The target was prevent-host-death protein from Actinomycetes, possibly a single domain of it: MNAVHFDSYTDARTHLKTLLDAAERGCVATVRRESVLTALVDVERLRRYLAAVSPSHAEALPEAEGWSIFIPGLPVAADGPTFDQAVTEMIEALREYAEDWQDHLLDAPNHRENWGLVQLISLSDDDQLREWLVGAR

The starting binder was a nanobody: QVQLQESGGGLVQAGGSLRLSCKASGISFSRSVMTWYRQAPGKERELVALIRRDGKPVTVDSVKGRFTISRDNVQNTVYLEMNNLKPEDTAVYYCNAASMDYFAEYWGQGTQVTVSS

In silico complex, binder last:
């Protein structure tokens, strides 16, 4: 298992294949750029970690003519005439939430507390978000 | 500084009505999901109703048809109109805001509702 790290942008750029290969093998590769330390990681490993540490806690409520879904503590809620359609609308609401968060990324207090959720949404396709919402498996 | 102030609680006979209010300050109210929770003695806090940013209300089955949630984005206030009250509705009612501006959740201090038989 080799640790991969480069202390400069120029060195990292010259050895980009080494950084990518390390990430593919499941290692975290790092690059220092001035005072900032940046990591390259495999996206699916990161996504699975984020999904495991951040369960949705989504709640579904039957209505007279459909379903409502919300996530306590988050400013997202959706509804639809069927459960599947309500989940689809919730996925769209989550996409909008994550986009709005990214538009305000560095200016809000407590912004970092939602970073993991926003990255989970951004790194997940719709089937993965559906599974995260309904808790299957 | 975010503040949520509930009001309108009190003692009421079964079958009676109350209107709870929650005035919010320090947040972008129109970009918040507003929620009412309640907690009866010895029980866990439970959802009662929420109102989406677009004004669409959602209520739980136990209060559906009796409670109505609404919002006034000019006055930064969310309301819970409670009709046909029952002794099991006795609880402290809490206002909750989940805000897009701070990506954070906020709670009021609660208002007591007591329904006598």
């Amino acid at each position: 298992m080799n640790a991969v790290h480069f202390d400069s942008y120029t060195d990292a750029r010259t050895h980009l294949k080494t950084l990518l290969d390390a990430a593919e093998r499941g290692c975290v590769a790092t690059v220092r750029r001035e005072s900032v330390l940046t990591a390259l990681v495999d996206v699916e490993r990161l996504r699975r970690y984020l999904a495991a540490v951040s369960p949705s806690h989504a709640e579904a409520l039957p209505e007279a003519e459909g379903w409502s879904i919300f996530i306590p503590g988050l400013p997202v809620a959706a509804d639809g005439p069927t459960f599947d359609q309500a989940v689809t609308e919730m996925i769209e609401a989550l996409r909008e939430y994550a986009e709005d968060w990214q538009d305000h990324l560095l200016d809000a207090p407590n912004h970092r507390e939602n970073w993991g959720l926003v990255q989970l949404i951004s790194l997940s396709d719709d089937d993965q978000l559906r599974e995260w919402l309904v808790g299957a498996r | 500084q975010v503040q949520l102030q509930e009001s309108g609680g009190g003692l009421v006979q079964a079958g009676g009505s109350l209107r709870l209010s929650c005035k919010a300050s320090g947040i972008s109210f129109s970009r918040s999901v507003m929620t009412w929770y309640r907690q009866a003695p010895g029980k866990e806090r439970e959802l009662v109703a929420l109102i989406r940013r677009d004004g669409k209300p959602v209520t739980v089955d136990s209060v559906k048809g009796r409670f109505t949630i609404s919002r006034d984005n000019v006055q930064n206030t969310v309301y819970l109109e409670m009709n046909n009250l029952k002794p099991e509705d006795t609880a402290v009612y809490y206002c909750n805001a989940a805000s897009m501006d701070y990506f954070a959740e906020y709670w009021g201090q609660g208002t007591q509702v007591t329904v006598s038989s």

Every structure here was computed, and every reported effect reflects how a prediction rated the interface, with nothing measured. Numbering is sequential along each chain, with no antibody scheme applied.

The site combined target strands bearing Ser68, Phe70 and Ala77 to Asp79, a loop from Pro72 to Val76, and a helical face around Tyr97 and Trp101. At the start, the binder's CDR2 lay against the strands, CDR1 reached Pro75 and Asp100, and CDR3 spanned the loop and helical face. This design served as the first lead.

## Design 1: position 98

The binder bearing A98V was predicted to engage the target far less tightly than the current lead. Ala98, in CDR3, had sat against the target's Leu74 and Pro75, whereas the valine design could not be placed reliably. There was probably too little room against this loop for a branched side chain.

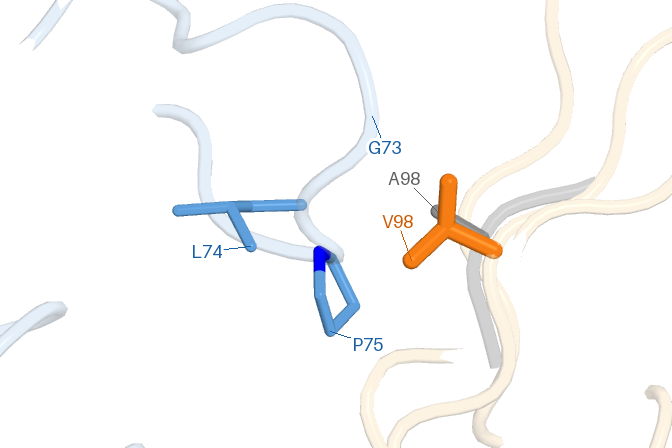
A98V laid onto the earlier pose beside target Gly73, Leu74 and Pro75, with the old side chain gray, the new one orange and target residues blue. Throughout, dashed lines are the polar contacts of just the one model drawn; the discussion ignores those that don't recur across predictions.

## Design 2: positions 31, 53, 56 and 103

For R31H, R53H, K56Q and F103L together, the model indicated severely impaired binding, with no dependable pose. Binder Arg31 and Lys56 had formed salt bridges to target Asp100 and Asp79, while Arg53 only grazed Pro75. Phe103 had packed against the target's Tyr97, Trp101 and Asn114. Removing both charge pairs and an aromatic ring was plausibly too much, though no single substitution could be blamed.

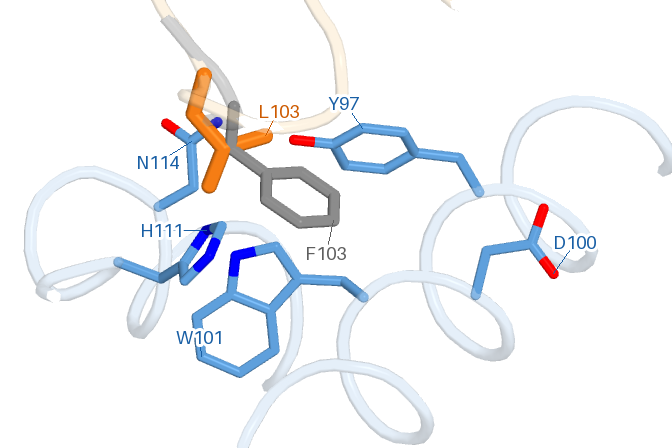
F103L with target Tyr97, Asp100, Trp101, His111 and Asn114.

## Design 3: position 52

With R52I, the story was much better predicted binding, and this design became the current lead. Arg52, in CDR2, had touched target Ala77 and formed a salt bridge with Asp79; isoleucine packed against both. The design also gave up the bridge from binder Lys64 to target Glu63. I inferred that a compact nonpolar side chain on this strand was worth more than those charge pairs.

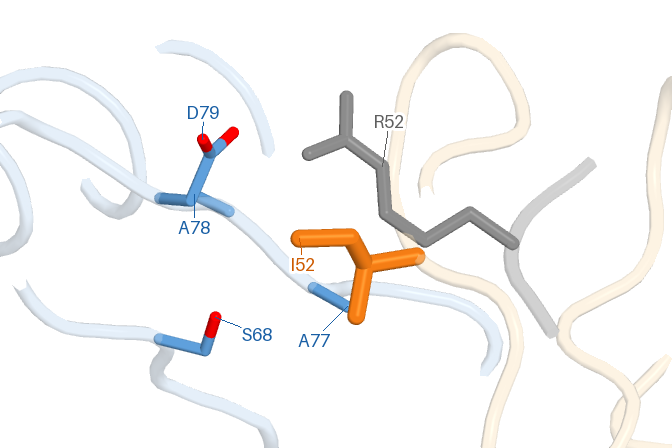
R52I with target Ser68, Ala77, Ala78 and Asp79.

## Design 4: position 30

As a result of S30T, predicted affinity was neither gained nor lost, and the lead stood. Neither serine nor threonine at this CDR1 position kept steady contact with the target. Binder Val58 picked up a contact with target Leu61, to no evident benefit.

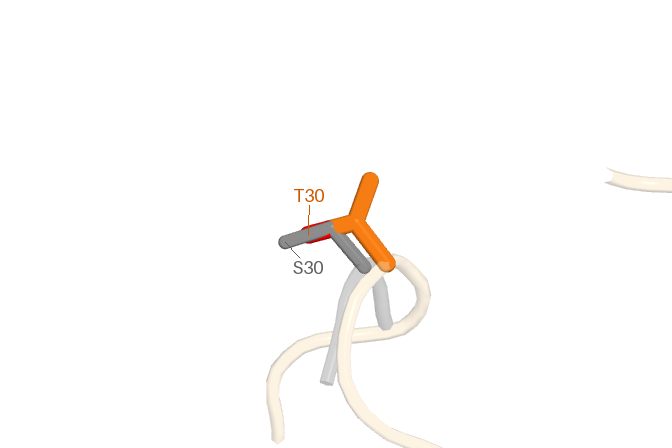
S30T, with no target residue near enough to draw.

## Design 5: position 105

The design carrying E105T was expected to hold the target far less tightly than the current lead. Threonine rested against target Gly73, as this CDR3 glutamate had. Elsewhere, binder Ala98 lost target Leu74, while Phe103 gained Ala108. That suggested CDR3 had shifted, but the contacts did not account for so large a drop.

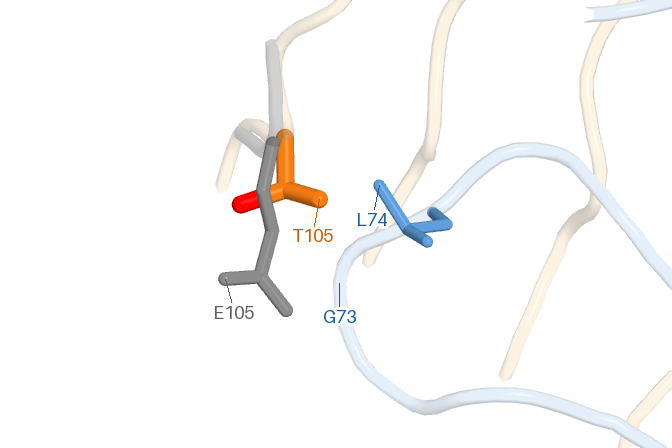
E105T with target Gly73 and Leu74.

## Design 6: positions 31, 53, 103 and 105

Modelling R31G, R53P, F103I and E105R gave greatly impaired binding and no trustworthy pose. In the current lead, Arg31 paired with target Asp100, and Arg53 now paired with Glu89 and Glu96. Phe103 lay against target Tyr97, Asp100, Trp101 and His111, and Glu105 against Gly73. Lost charge pairs, a missing ring, a charge reversal and altered backbone flexibility could all have contributed.

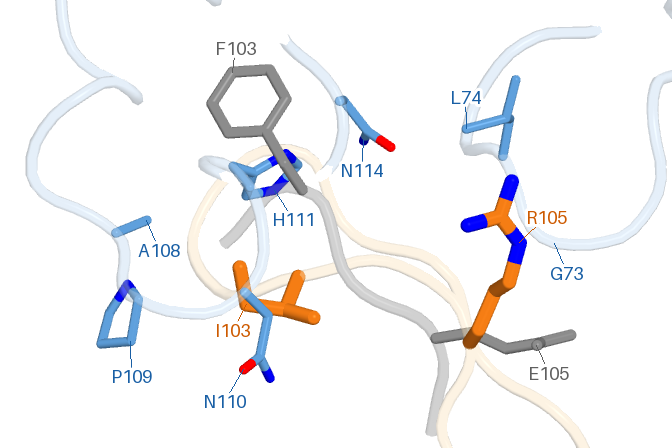
F103I and E105R with target Gly73, Leu74, Ala108 to His111, and Asn114.

## Design 7: positions 53, 58, 104 and 105

Taken together, R53H, V58K, A104D and E105N came out as a worse predicted binder. His53 lost the arginine's bridges to target Glu89 and Glu96. Lys58 kept the valine's contact with target Ser68 and traded Glu63 for a salt bridge to Asp79. Asp104 packed on target Asn110, which alanine had only brushed, and Asn105 stayed on Gly73. The new contacts apparently did not repay the losses.

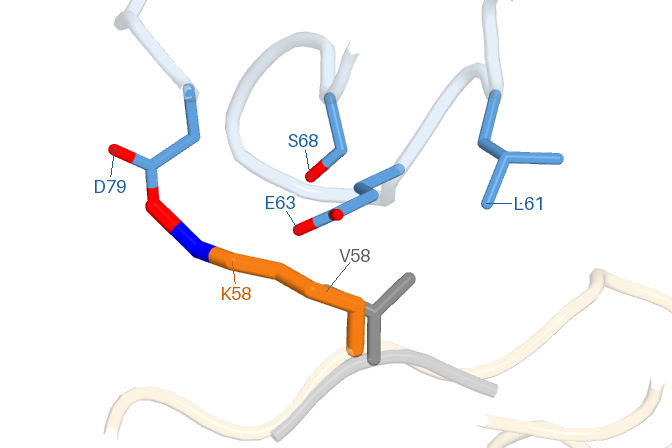
V58K with target Leu61, Glu63, Ser68 and Asp79.

## Design 8: positions 52, 53, 58 and 102

Following I52E, R53K, V58I and Y102W, much of the predicted affinity was lost, and the pose became uncertain. Ile52 had covered target Ala77 and Asp79, Arg53 had bridged to Glu89 and Glu96, and Val58 had touched Glu63 and Ser68. Tyr102 had made a backbone hydrogen bond with target Asn110. Placing glutamate beside Asp79 risked repulsion, but its effect could not be separated from the others.

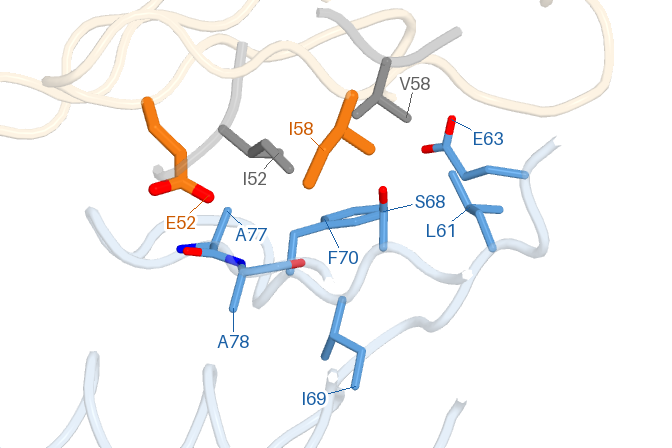
V58I and I52E with target Leu61, Glu63, Ser68 to Phe70, Ala77 and Ala78.

## Design 9: position 33

The binder bearing V33L was predicted to engage the target about as tightly as the current lead, which stayed in place. In CDR1, valine had touched target Pro75 and Val76; the longer leucine touched Pro75 and Ala77. Binder Arg53 lost its bridge to target Glu96. It looked like an even exchange of nonpolar contacts.

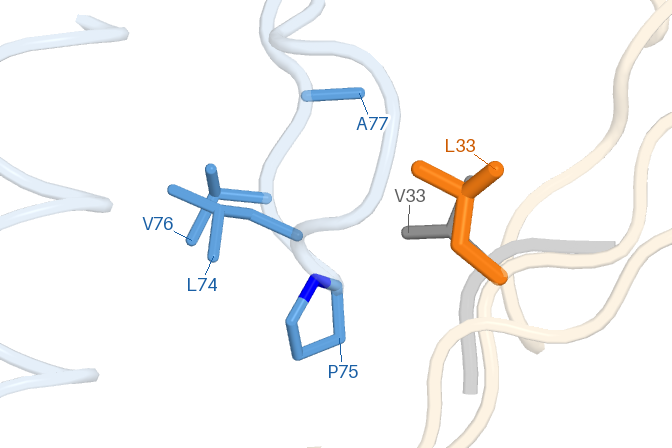
V33L with target Leu74, Pro75, Val76 and Ala77.

## Design 10: positions 30, 33, 52 and 102

For S30T, V33L, I52F and Y102L, the model indicated improved binding, and all four were carried into the current lead. Phe52 added target Ala78 to the isoleucine's Ala77 and Asp79, plausibly because a broad ring covered more of the strand. Leu33 kept target Pro75 but not Val76, Leu102 retained the backbone hydrogen bond with Asn110, and Thr30 made no lasting contact.

Elsewhere, binder Lys56 gained a hydrogen bond to target Ser68, Glu105 gained one to the Gly73 backbone, and Val58 reached Leu61, while Arg53 lost Glu96. The improvement could be credited only to the combination.

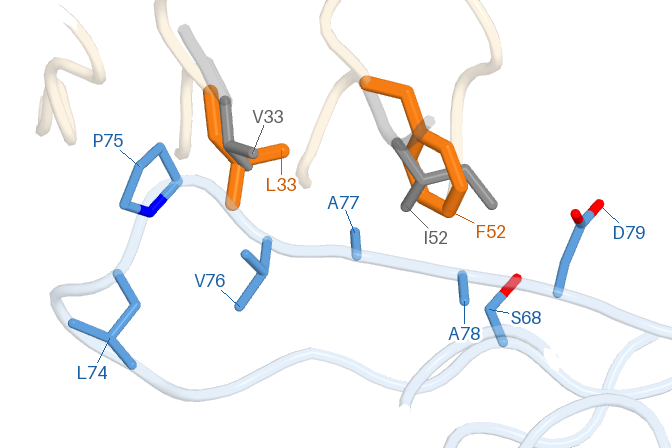
V33L and I52F with target Ser68 and Leu74 to Asp79.

## Design 11: positions 33, 50, 58 and 102

With L33H, L50D, V58L and L102M, the upshot was far worse predicted binding and no reliable placement. Leu33 had rested on target Pro75, Leu50 on Phe70, and Val58 on Leu61, Glu63 and Ser68, while Leu102 had bonded to Asn110. Polar groups against a proline and a phenyl ring were likely liabilities, since they would shed water without finding good partners, but this design isolated neither.

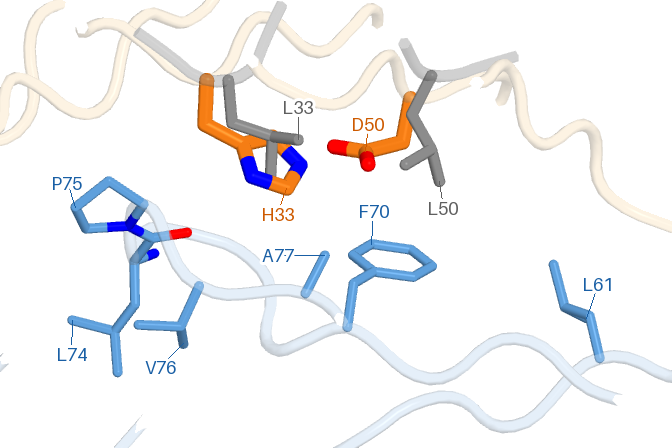
L33H and L50D with target Leu61, Phe70 and Leu74 to Ala77.

## Design 12: position 33

The reversion L33V cost predicted affinity. Valine still touched target Pro75, but binder Leu47 and Val58 both lost target Leu61, and Glu105 lost its hydrogen bond to the Gly73 backbone. Leucine had been neutral in design 9, so its value apparently depended on the accompanying substitutions, perhaps on Phe52 helping to seat the binder.

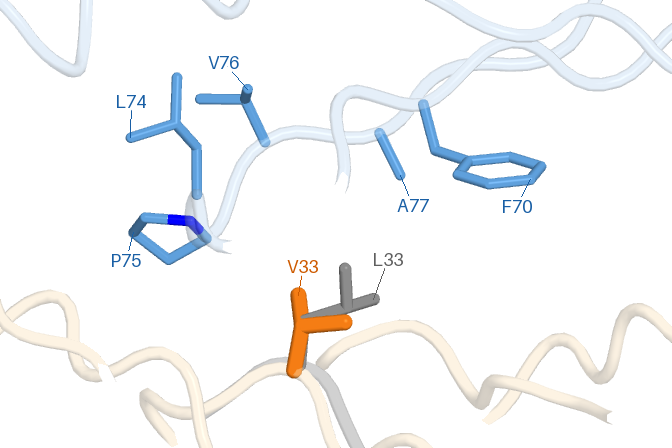
L33V with target Phe70 and Leu74 to Ala77.

## Design 13: position 50

The design carrying L50S was expected to engage the target far less tightly than the current lead. Leu50, in CDR2, had packed against target Phe70, and with serine no convincing pose emerged. A small polar side chain presumably left that ring poorly covered, in keeping with the design containing L50D.

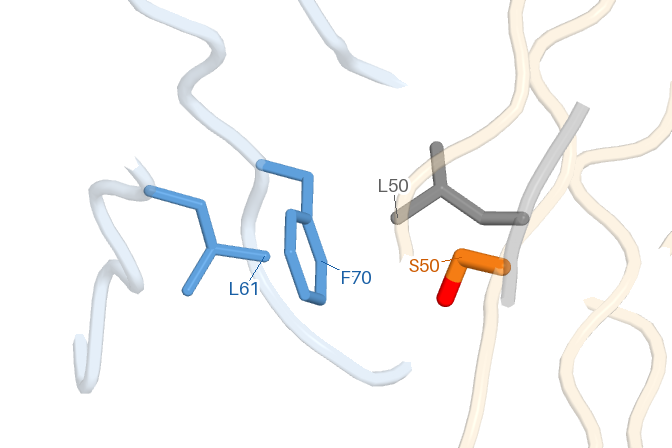
L50S with target Leu61 and Phe70.

## Design 14: position 29

Modelling F29I gave improved binding, and this design became the current lead. Neither side chain at this CDR1 position held steady contact with the target. However, binder Leu33 gained target Phe70, Ala98 gained Gly73, and Arg53 formed a hydrogen bond to the Pro75 backbone, while Glu105 lost its bond to Gly73. The effect was probably indirect, perhaps through the way CDR1 settled against the nanobody's core.

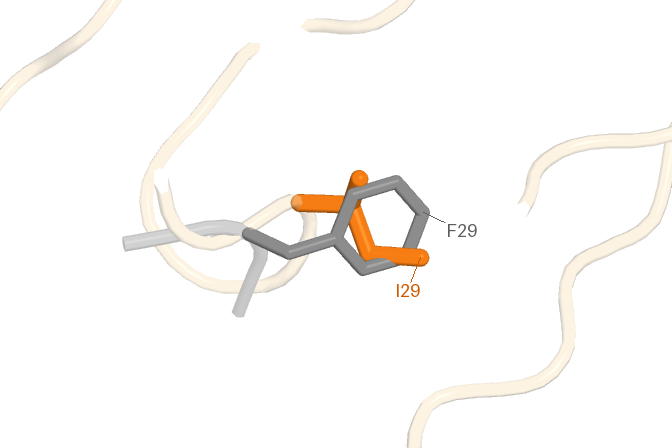
F29I, with no target residue near enough to draw.

## Design 15: position 52

The F52L design turned out to be a worse predicted binder. Leucine kept target Asp79 but lost the ring's contacts with Ala77 and Ala78. Binder Arg53 traded its bond to target Pro75 for a bridge to Glu96, Lys56 lost its links to Glu63 and Ser68, and Lys64 paired with Glu63. Nonpolar character alone seemed insufficient: the side chain also needed the shape to cover the strand.

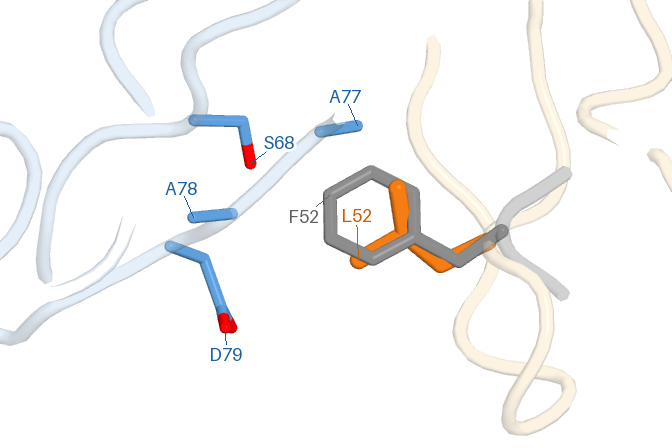
F52L with target Ser68, Ala77, Ala78 and Asp79.

## Design 16: position 52

As a result of F52D, predicted affinity was lost. Aspartate gave up the ring's packing on target Ala77, Ala78 and Asp79 and put a negative charge close to Asp79. Binder Leu33 also lost target Phe70. Repulsion may have contributed, but uncharged leucine had suffered too, so lost coverage was the likelier common cause.

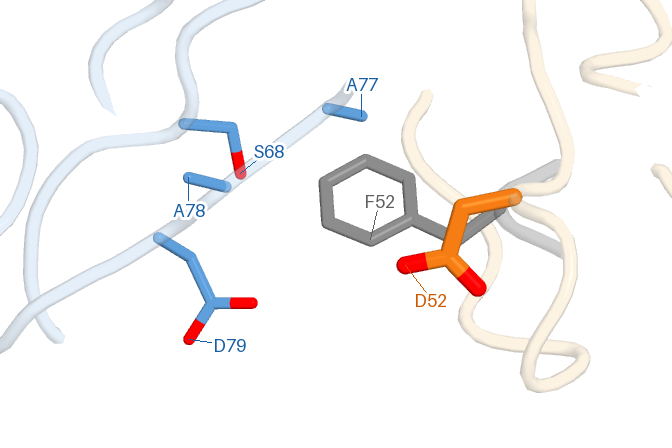
F52D with target Ser68, Ala77, Ala78 and Asp79.

## Design 17: positions 53, 98, 102 and 103

The binder bearing R53F, A98W, L102W and F103L was predicted to engage the target far less tightly than the current lead, with no dependable pose. Arg53 had bonded to the target's Pro75 backbone, Ala98 had fitted against Gly73 to Pro75, and Leu102 had contacted Pro109 and Asn110. Phe103 had nestled among target Tyr97, Asp100, Trp101, His104 and Ala108. Tryptophan was an obvious suspect at position 98, where even valine had fared badly, though the other substitutions may also have hurt.

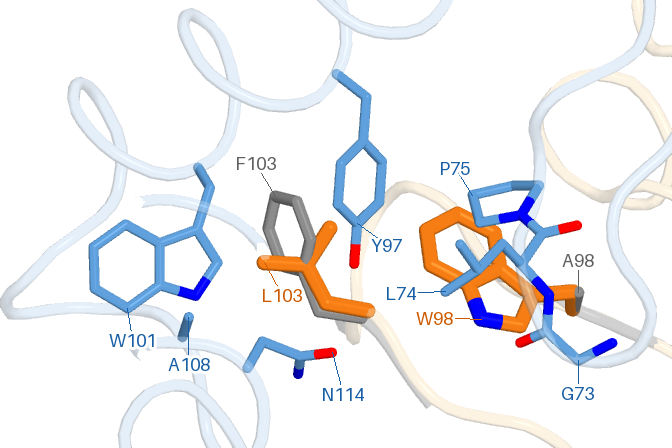
F103L and A98W laid onto the earlier pose, with target Gly73 to Pro75, Tyr97, Trp101, Ala108 and Asn114.

## The final design

Design 14 was the best overall, with a confidently modelled interface and far better predicted binding than the start. It carried F29I, S30T, V33L, R52F (by way of isoleucine) and Y102L.

Its sequence was: QVQLQESGGGLVQAGGSLRLSCKASGISITRSLMTWYRQAPGKERELVALIFRDGKPVTVDSVKGRFTISRDNVQNTVYLEMNNLKPEDTAVYYCNAASMDLFAEYWGQGTQVTVSS

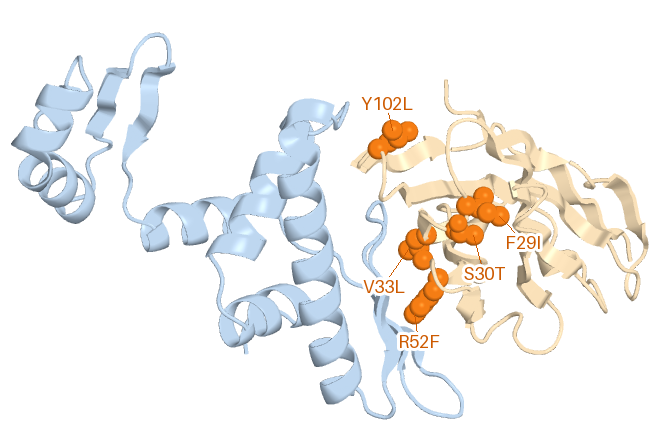
The final complex, with the target pale blue, the binder pale orange and side chains that differ from the start as orange spheres.

## What this target wants

The predictions favored well-fitted nonpolar cover over the target's strands and adjoining loop. Binder position 52 did best with phenylalanine across Ala77 to Asp79, while arginine, leucine and aspartate were poorer. Position 50 needed a hydrophobic side chain on target Phe70, and leucine at 33 helped over Pro75 once the other substitutions were present. Position 98 favored tiny alanine against the loop. Glutamate at 105 and isoleucine at 29 were also preferred, for less obvious reasons.

The favored design also kept Phe103 against the target's Tyr97 and Trp101, with Arg31 and Lys56 pairing with target acids and Arg53 bonding to Pro75. These were only ever changed in groups, so their individual worth remained uncertain. The predictions argued against bulk at 98, polarity at 50, an acid at 52, and choosing a salt bridge at the expense of close packing on the strand.